# Designing a nanobody against a phage tail assembly protein

The site on this phage tail assembly protein poses a mixed chemical problem. It joins a short strand of lysines and hydrophobic residues, an acidic stretch of helix, and a loop in which prolines lie among charged side chains. A binder has to cover nonpolar surface here without stranding charges away from water or bringing like charges together.

Target sequence: MPEKIVKLSRKYEFPGGDPFDEVRLRPPTYKEIFMDGIGEPRETHLVAGQPMVVTHYEAIDRHLINICQSPRYDALSALEAHDAIDVAEAVCDFFMRQPELHKPST

Starting nanobody (VHH): EVQLVESGGGVVQPGRSLRLSCAASGFTFSDYSMHWVRQAPGKGLEWIGNINTRRIISYNPSLKSLVTISRDDSTNTLYLQMNSLRAEDTAIYYCAREDPSDGGLDYWGKGTLVTVSS

Here is the predicted structure of the unmutated complex.
Amino acid sequence: MPEKIVKLSRKYEFPGGDPFDEVRLRPPTYKEIFMDGIGEPRETHLVAGQPMVVTHYEAIDRHLINICQSPRYDALSALEAHDAIDVAEAVCDFFMRQPELHKPST
Amino acid sequence: EVQLVESGGGVVQPGRSLRLSCAASGFTFSDYSMHWVRQAPGKGLEWIGNINTRRIISYNPSLKSLVTISRDDSTNTLYLQMNSLRAEDTAIYYCAREDPSDGGLDYWGKGTLVTVSS
Repeated sequence: MPEKIVKLSRKYEFPGGDPFDEVRLRPPTYKEIFMDGIGEPRETHLVAGQPMVVTHYEAIDRHLINICQSPRYDALSALEAHDAIDVAEAVCDFFMRQPELHKPST
Repeated sequence: EVQLVESGGGVVQPGRSLRLSCAASGFTFSDYSMHWVRQAPGKGLEWIGNINTRRIISYNPSLKSLVTISRDDSTNTLYLQMNSLRAEDTAIYYCAREDPSDGGLDYWGKGTLVTVSS
């Protein structure tokens, strides 16, 4: 399973580290998801026959503690809201199916 | 009407770098995740990586140190930077659009040939 890189909207600085303009995440492990009980960060429920998406930001943050490879996890506190949400989306993206590789005949 | 046109391929020596482009038209480029895939002679398709609409990038782990994917939504262009090229990187390189409904790659370019030869 590939690492994910989130390109940030700007360069950020934080004490004790180099400036950064991207966040690199490794995949969550079986242990982190199931044995530690962090679970899936995003679920879809049917409510009155309508799909409702629930995002578990506490689960996202618990995953980030483990999977953030660069910068250090505590540097994420410097992110502006848009960039922070992009990082959260990257965590959720690890739990999506990978695209199939079928080149159409032409 | 959807079109993807790769360019920038050619013959290069081992150890050199090459940048591929994929020009997109006929759809709202900024709404789609985009992928690079390659196929070496006589081999199957190998996924290189993708970049989604939020600039989240994933790479094939065996290639992550050799490639960089980027996109410019203002020019509808997807890029693949390849460094330290080796003979085994000889392949046809395709860009492809992800169908958001099922995650499959619904439109592909014709590809651009990269030959790494001494």

All structures here are predicted, and every outcome is computed from the modelled interface rather than measured. Residues are numbered sequentially along each chain, not by an antibody scheme. Each candidate is built from the best design so far, the incumbent, and compared with it.

## The binder's CDR2 and CDR3 loops

Candidate 1 makes two substitutions in CDR2, I57F and S58E. The starting design cannot be placed reliably on the target, so neither original residue has an assignable partner. The pair is computed to be about neutral and is not kept. Placement remains uncertain, leaving no contacts to interpret.

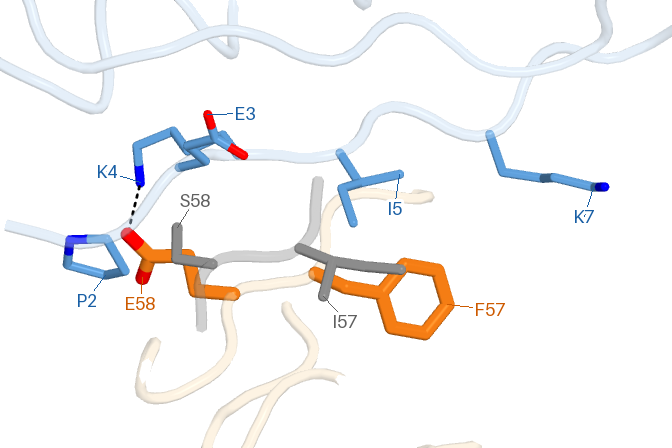
Binder substitutions I57F and S58E are shown with target P2, E3, K4, I5 and K7, with old side chains in gray, new ones in orange and target residues in blue. These views use one predicted model apiece and draw its polar contacts as dashes; the text counts only contacts that most of the models share.

Candidate 2 makes E98Q in CDR3, where the glutamate likewise has no assignable partner. The substitution is computed to be favorable, and this design becomes the incumbent. The binder can now be placed, with its Q98 grazing target P99. So light a contact explains little, though a neutral amide may be easier to bury than a carboxylate.

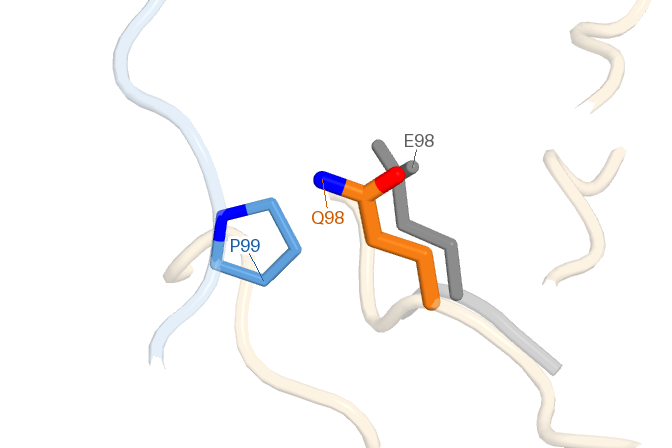
Binder substitution E98Q is shown with target P99.

Candidate 3 combines S58T and G103E. Binder S58 rests against target P2 and hydrogen-bonds to target K4, while binder G103 just reaches target P99. The computed result is essentially unchanged, so the incumbent stays. T58 keeps both serine contacts and adds packing against target K4, whereas E103 finds no consistent partner. The separate effects cannot be read from this pair.

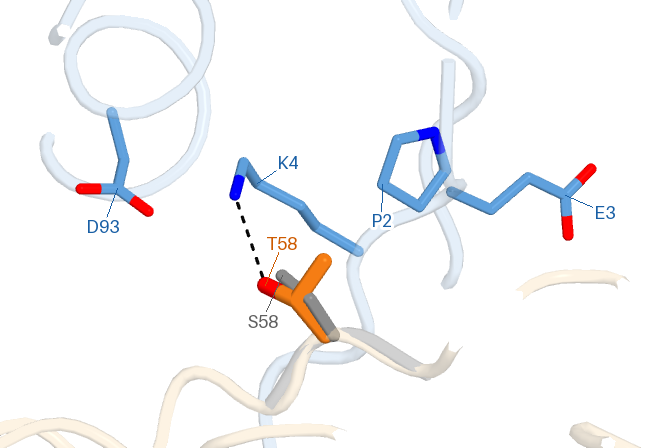
Binder substitution S58T is shown with target P2, E3, K4 and D93.

## CDR3 and the target's C-terminal loop

Candidate 4 makes D102G and G104I. Binder D102 has no lasting contact with the target, and G104 only brushes target P99. Together the substitutions are computed to be favorable, and both carry forward.

The new residues touch lightly, G102 at target R97, Q98 and P99, and I104 at target P99 and E100. Around them, binder Q98 now packs against target P99 and binder G103 gains a backbone-to-backbone hydrogen bond with target E100, although framework V37 loses its packing on target L101. The benefit may come from a repositioned CDR3, and neither substitution can be credited alone.

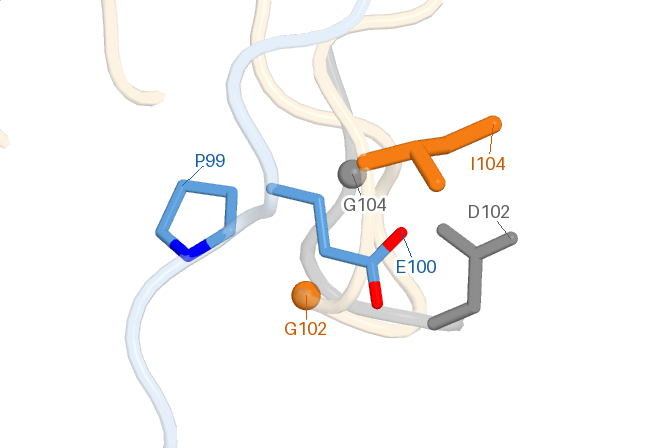
Binder substitutions D102G and G104I are shown with target P99 and E100, with the old binder laid onto the new pose.

Candidate 5 makes G103E alone, replacing the glycine whose backbone now bonds to target E100. This is computed to be favorable and joins the incumbent. E103 makes the same backbone bond, so the contacts do not explain the gain. One possibility is that a residue less flexible than glycine steadies the loop. In candidate 3, the same substitution had different neighbors and came with S58T.

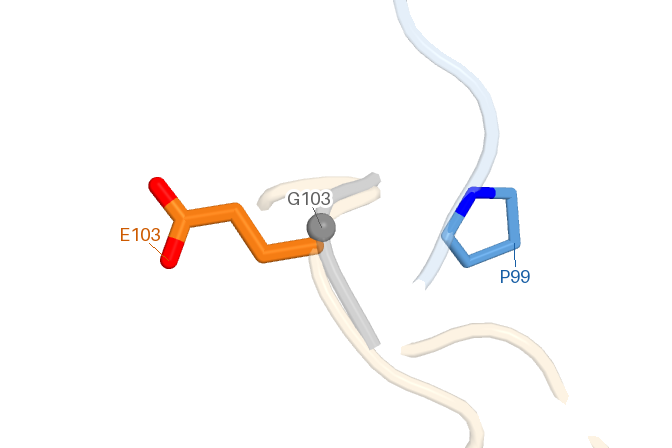
Binder substitution G103E is shown with target P99.

Candidate 6 makes I104M, where the isoleucine skims target P99 and E100. The computed effect is negligible, and I104 stays. Methionine touches the same residues just as lightly, which suggests that neither side chain finds a pocket to fill.

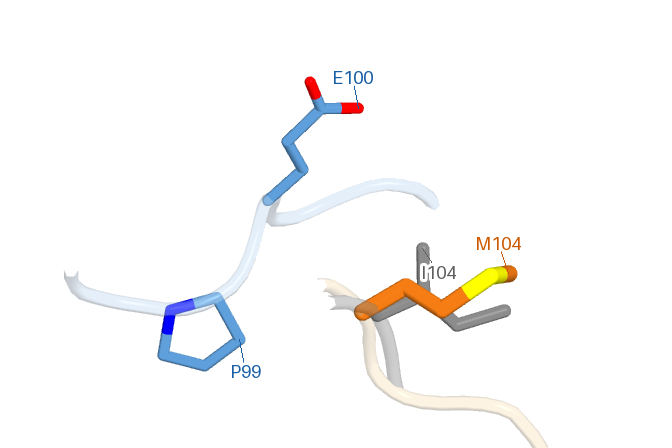
Binder substitution I104M is shown with target P99 and E100.

## CDR2 along the target's strand and helix

Candidate 7 makes T53H, at a CDR2 position with no persistent target contact. The substitution is computed to be favorable and is adopted. Histidine has no persistent partner either, so direct contacts offer no explanation.

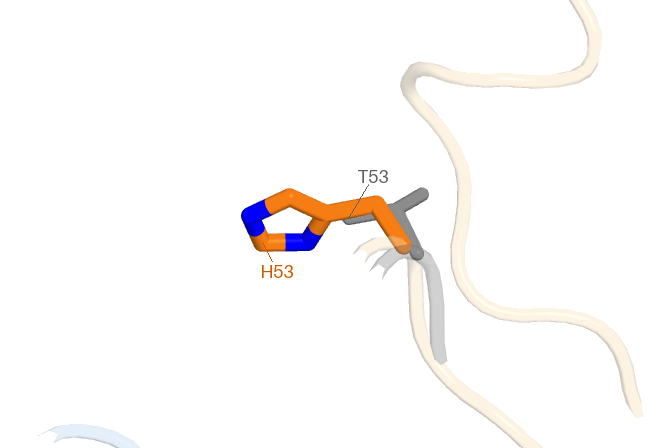
Binder substitution T53H is shown, with no target residue close enough to be drawn.

Candidate 8 makes S58T by itself. The serine still lies against target P2 and hydrogen-bonds to target K4. The change is computed to be unfavorable, and S58 remains. Threonine preserves those interactions and adds packing on target K4, so extra contact need not mean a better design. Its branched side chain may fit awkwardly here. G103E could have masked such a cost in candidate 3, although that background differs.

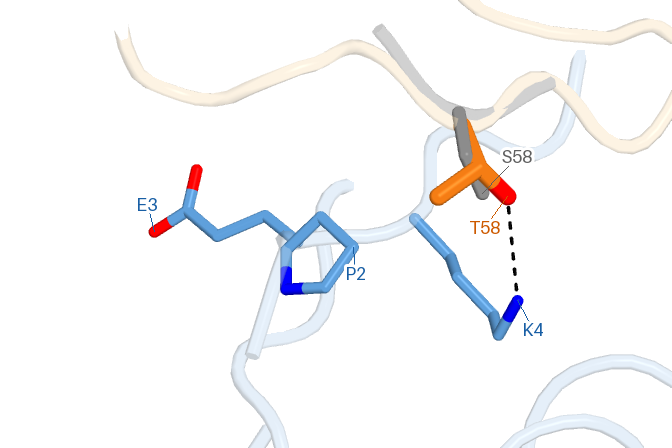
Binder substitution S58T is shown with target P2, E3 and K4.

Candidate 9 makes R54D. The arginine forms a salt bridge with target D86 and lies against target E89 on the helix. This substitution is computed to be strongly unfavorable and is discarded. Aspartate puts a negative charge near both acidic residues, probably replacing attraction with repulsion.

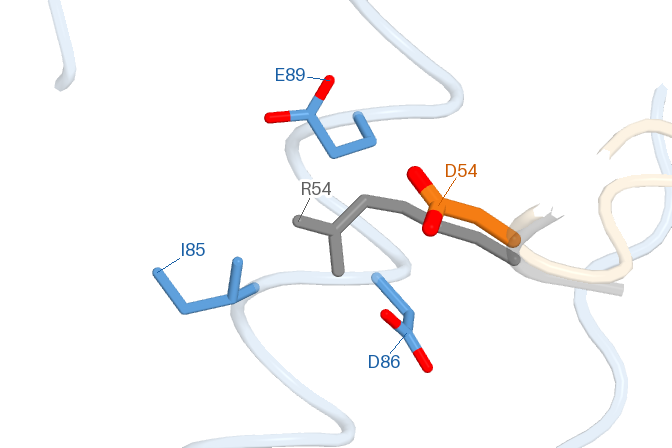
Binder substitution R54D is shown with target I85, D86 and E89.

Candidate 10 makes I57V. The isoleucine shares a backbone hydrogen bond with target I5 and packs against target K7. The computed effect is strongly unfavorable, so I57 is retained. Valine keeps the backbone bond but loses the packing. It is only one carbon smaller, which suggests that reaching the lysine, whose side chain is largely hydrocarbon, matters a great deal.

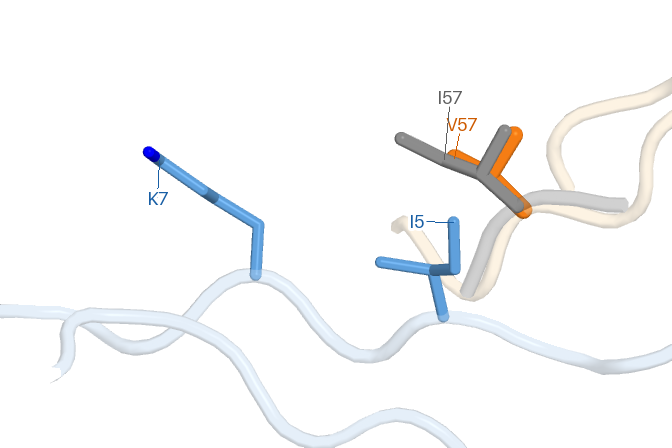
Binder substitution I57V is shown with target I5 and K7.

Candidate 11 makes R55E. This arginine bonds backbone to backbone with target K7 and forms a salt bridge with target D86. The charge reversal is computed to be roughly neutral, and the incumbent stands. E55 loses the salt bridge but keeps the backbone bond, which may be the more important interaction. Neighboring arginines that pair with the same aspartate can evidently differ greatly in their predicted importance.

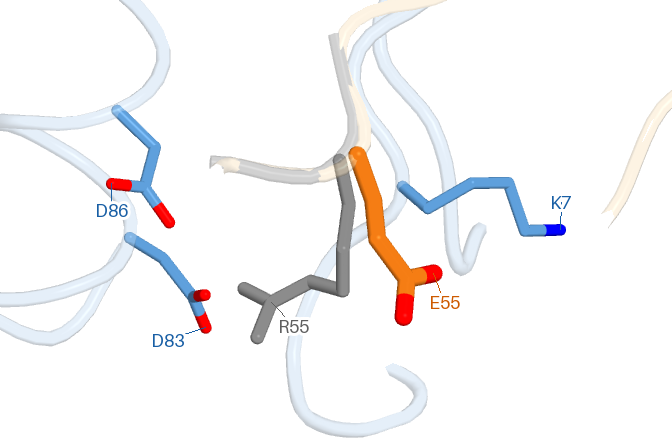
Binder substitution R55E is shown with target K7, D83 and D86.

Candidate 12 makes R55L, replacing the same link to target K7 and D86. Again little changes in the computed outcome, and the substitution is not kept. Leucine retains the backbone bond and trades the salt bridge for packing on target K7, while binder I56 gains contact with target V6. Tolerance of positive, negative and nonpolar residues fits a position that works mainly through its backbone.

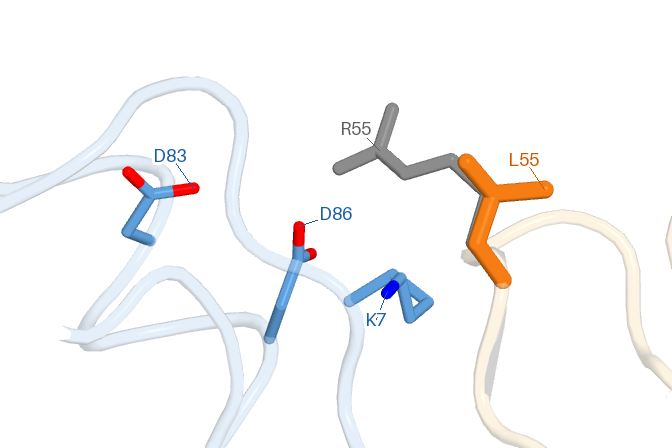
Binder substitution R55L is shown with target K7, D83 and D86.

Candidate 13 pairs I56V with Y59T. Binder I56 spans strand and helix, touching target K4, E89 and A90, and binder Y59 rests on target I5. The pair is computed to be unfavorable and is dropped. V56 keeps target K4 and A90 but no longer reaches E89, while T59 gives up target I5 for faint contact with P2 and E3. Lost packing is the likely cause, though either smaller side chain could be responsible.

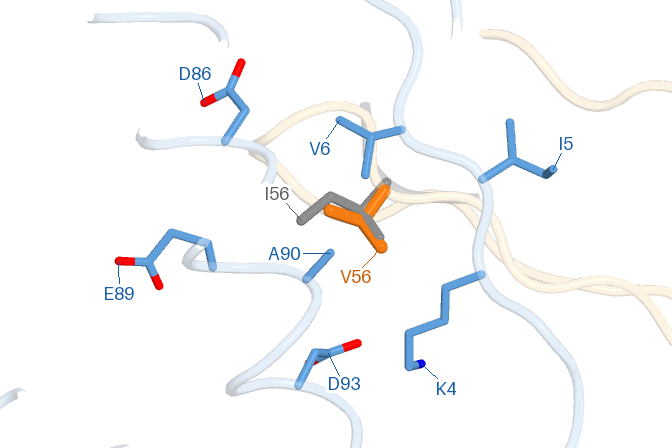
Binder substitution I56V is shown with target K4, I5, V6, D86, E89, A90 and D93.

## CDR2 and CDR3 across the site

Candidate 14 combines R54Y with I104G. Binder R54 holds its salt bridge to target D86 and its packing on E89, while binder I104 lightly touches target P99 and E100. The combination is computed to be strongly unfavorable, and neither change is kept. Tyrosine still lies against target E89 but forms no salt bridge, and G104 keeps the light loop contacts. Losing the positive charge is a plausible cause, consistent with R54D, but a more flexible CDR3 may also contribute.

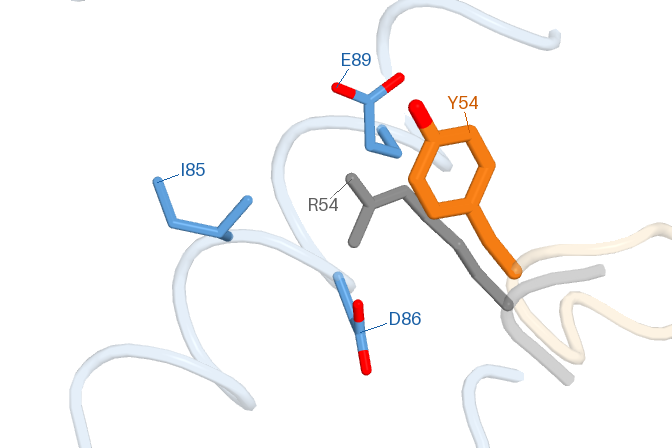
Binder substitution R54Y is shown with target I85, D86 and E89.

Candidate 15 makes N52S and R55H. Binder N52 hydrogen-bonds to target D93, and R55 has its backbone bond to target K7 and salt bridge to D86. Computed to be favorable, this design becomes the incumbent. S52 has no regular target partner, and H55 keeps only the backbone bond. With polar interactions lost at both positions, the contacts do not account for the gain, and it cannot be assigned to either substitution.

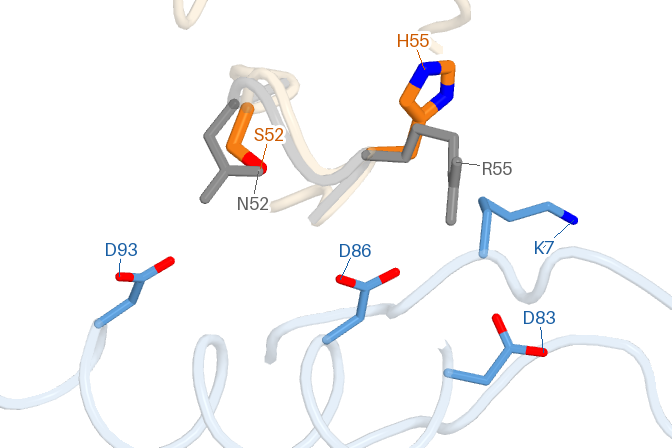
Binder substitutions N52S and R55H are shown with target K7, D83, D86 and D93.

Candidate 16 makes I56M and L105F. Binder I56 now sits among target K4, V6, E89 and A90, and binder L105 lies against target P99. The computed outcome is unfavorable, and the incumbent is unchanged.

M56 keeps target K4 and A90 and reaches D93, but loses V6 and E89. F105 spreads over target P99, E100 and L101, and binder L45 gains contact with target K103. Meanwhile binder H35 and W47 lose their packing on target P99 and L101 respectively, and binder S58 loses its hydrogen bond to target K4. One or both new side chains may shift the fit enough to disturb established contacts.

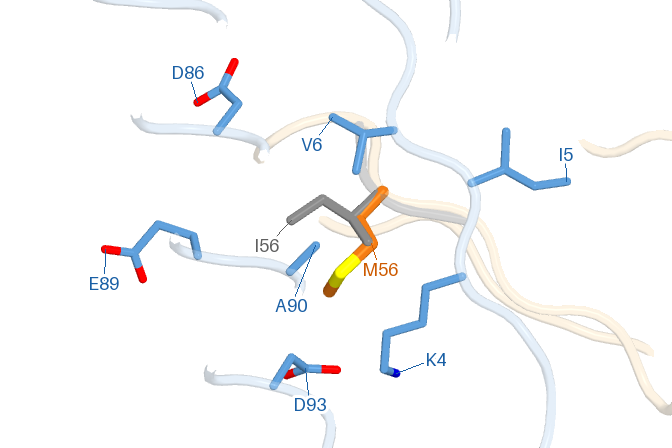
Binder substitution I56M is shown with target K4, I5, V6, D86, E89, A90 and D93.

## The whole interface

The best design is candidate 15, carrying N52S, T53H, R55H, E98Q, D102G, G103E and G104I. It is computed to be far more favorable than the start, and its interface is predicted with confidence.

Final sequence: EVQLVESGGGVVQPGRSLRLSCAASGFTFSDYSMHWVRQAPGKGLEWIGNISHRHIISYNPSLKSLVTISRDDSTNTLYLQMNSLRAEDTAIYYCARQDPSGEILDYWGKGTLVTVSS

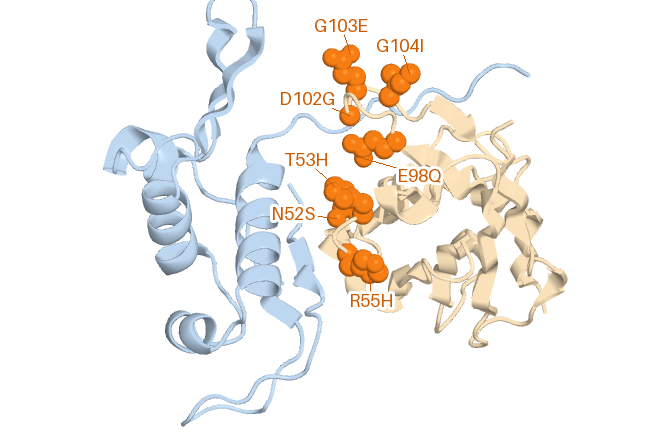
The whole final complex is shown with the target in pale blue, the binder in pale orange and side chains that differ from the start as orange spheres.

The predictions favor a CDR2 that runs along the target's strand, with backbone bonds from binder positions 55 and 57 to target K7 and I5. They favor arginine at 54 facing the acidic helix, isoleucine at 57 to reach target K7, and a small serine at 58. Binder I56 and Y59 are preferred together over smaller replacements, while position 55 accepts varied chemistry. Binder H53 and the S52 and H55 pair are favored for reasons the contacts leave open.

At the target's loop, the models favor neutral glutamine at binder 98, which joins H35 and L105 around target P99. They also favor G102, E103 and a nonpolar residue at 104, an arrangement that bonds the binder backbone to target E100. The framework extends the interface: L45 and W47 cover target L101, Y94 and W108 meet the stretch from target H102 to P104, P61 touches target P2, and K64 pairs with target E3.

The predictions argue most strongly against an acid at binder 54 or a shortening to valine at 57. They also disfavor threonine at 58, shrinking 56 and 59 together, and combining methionine at 56 with phenylalanine at 105.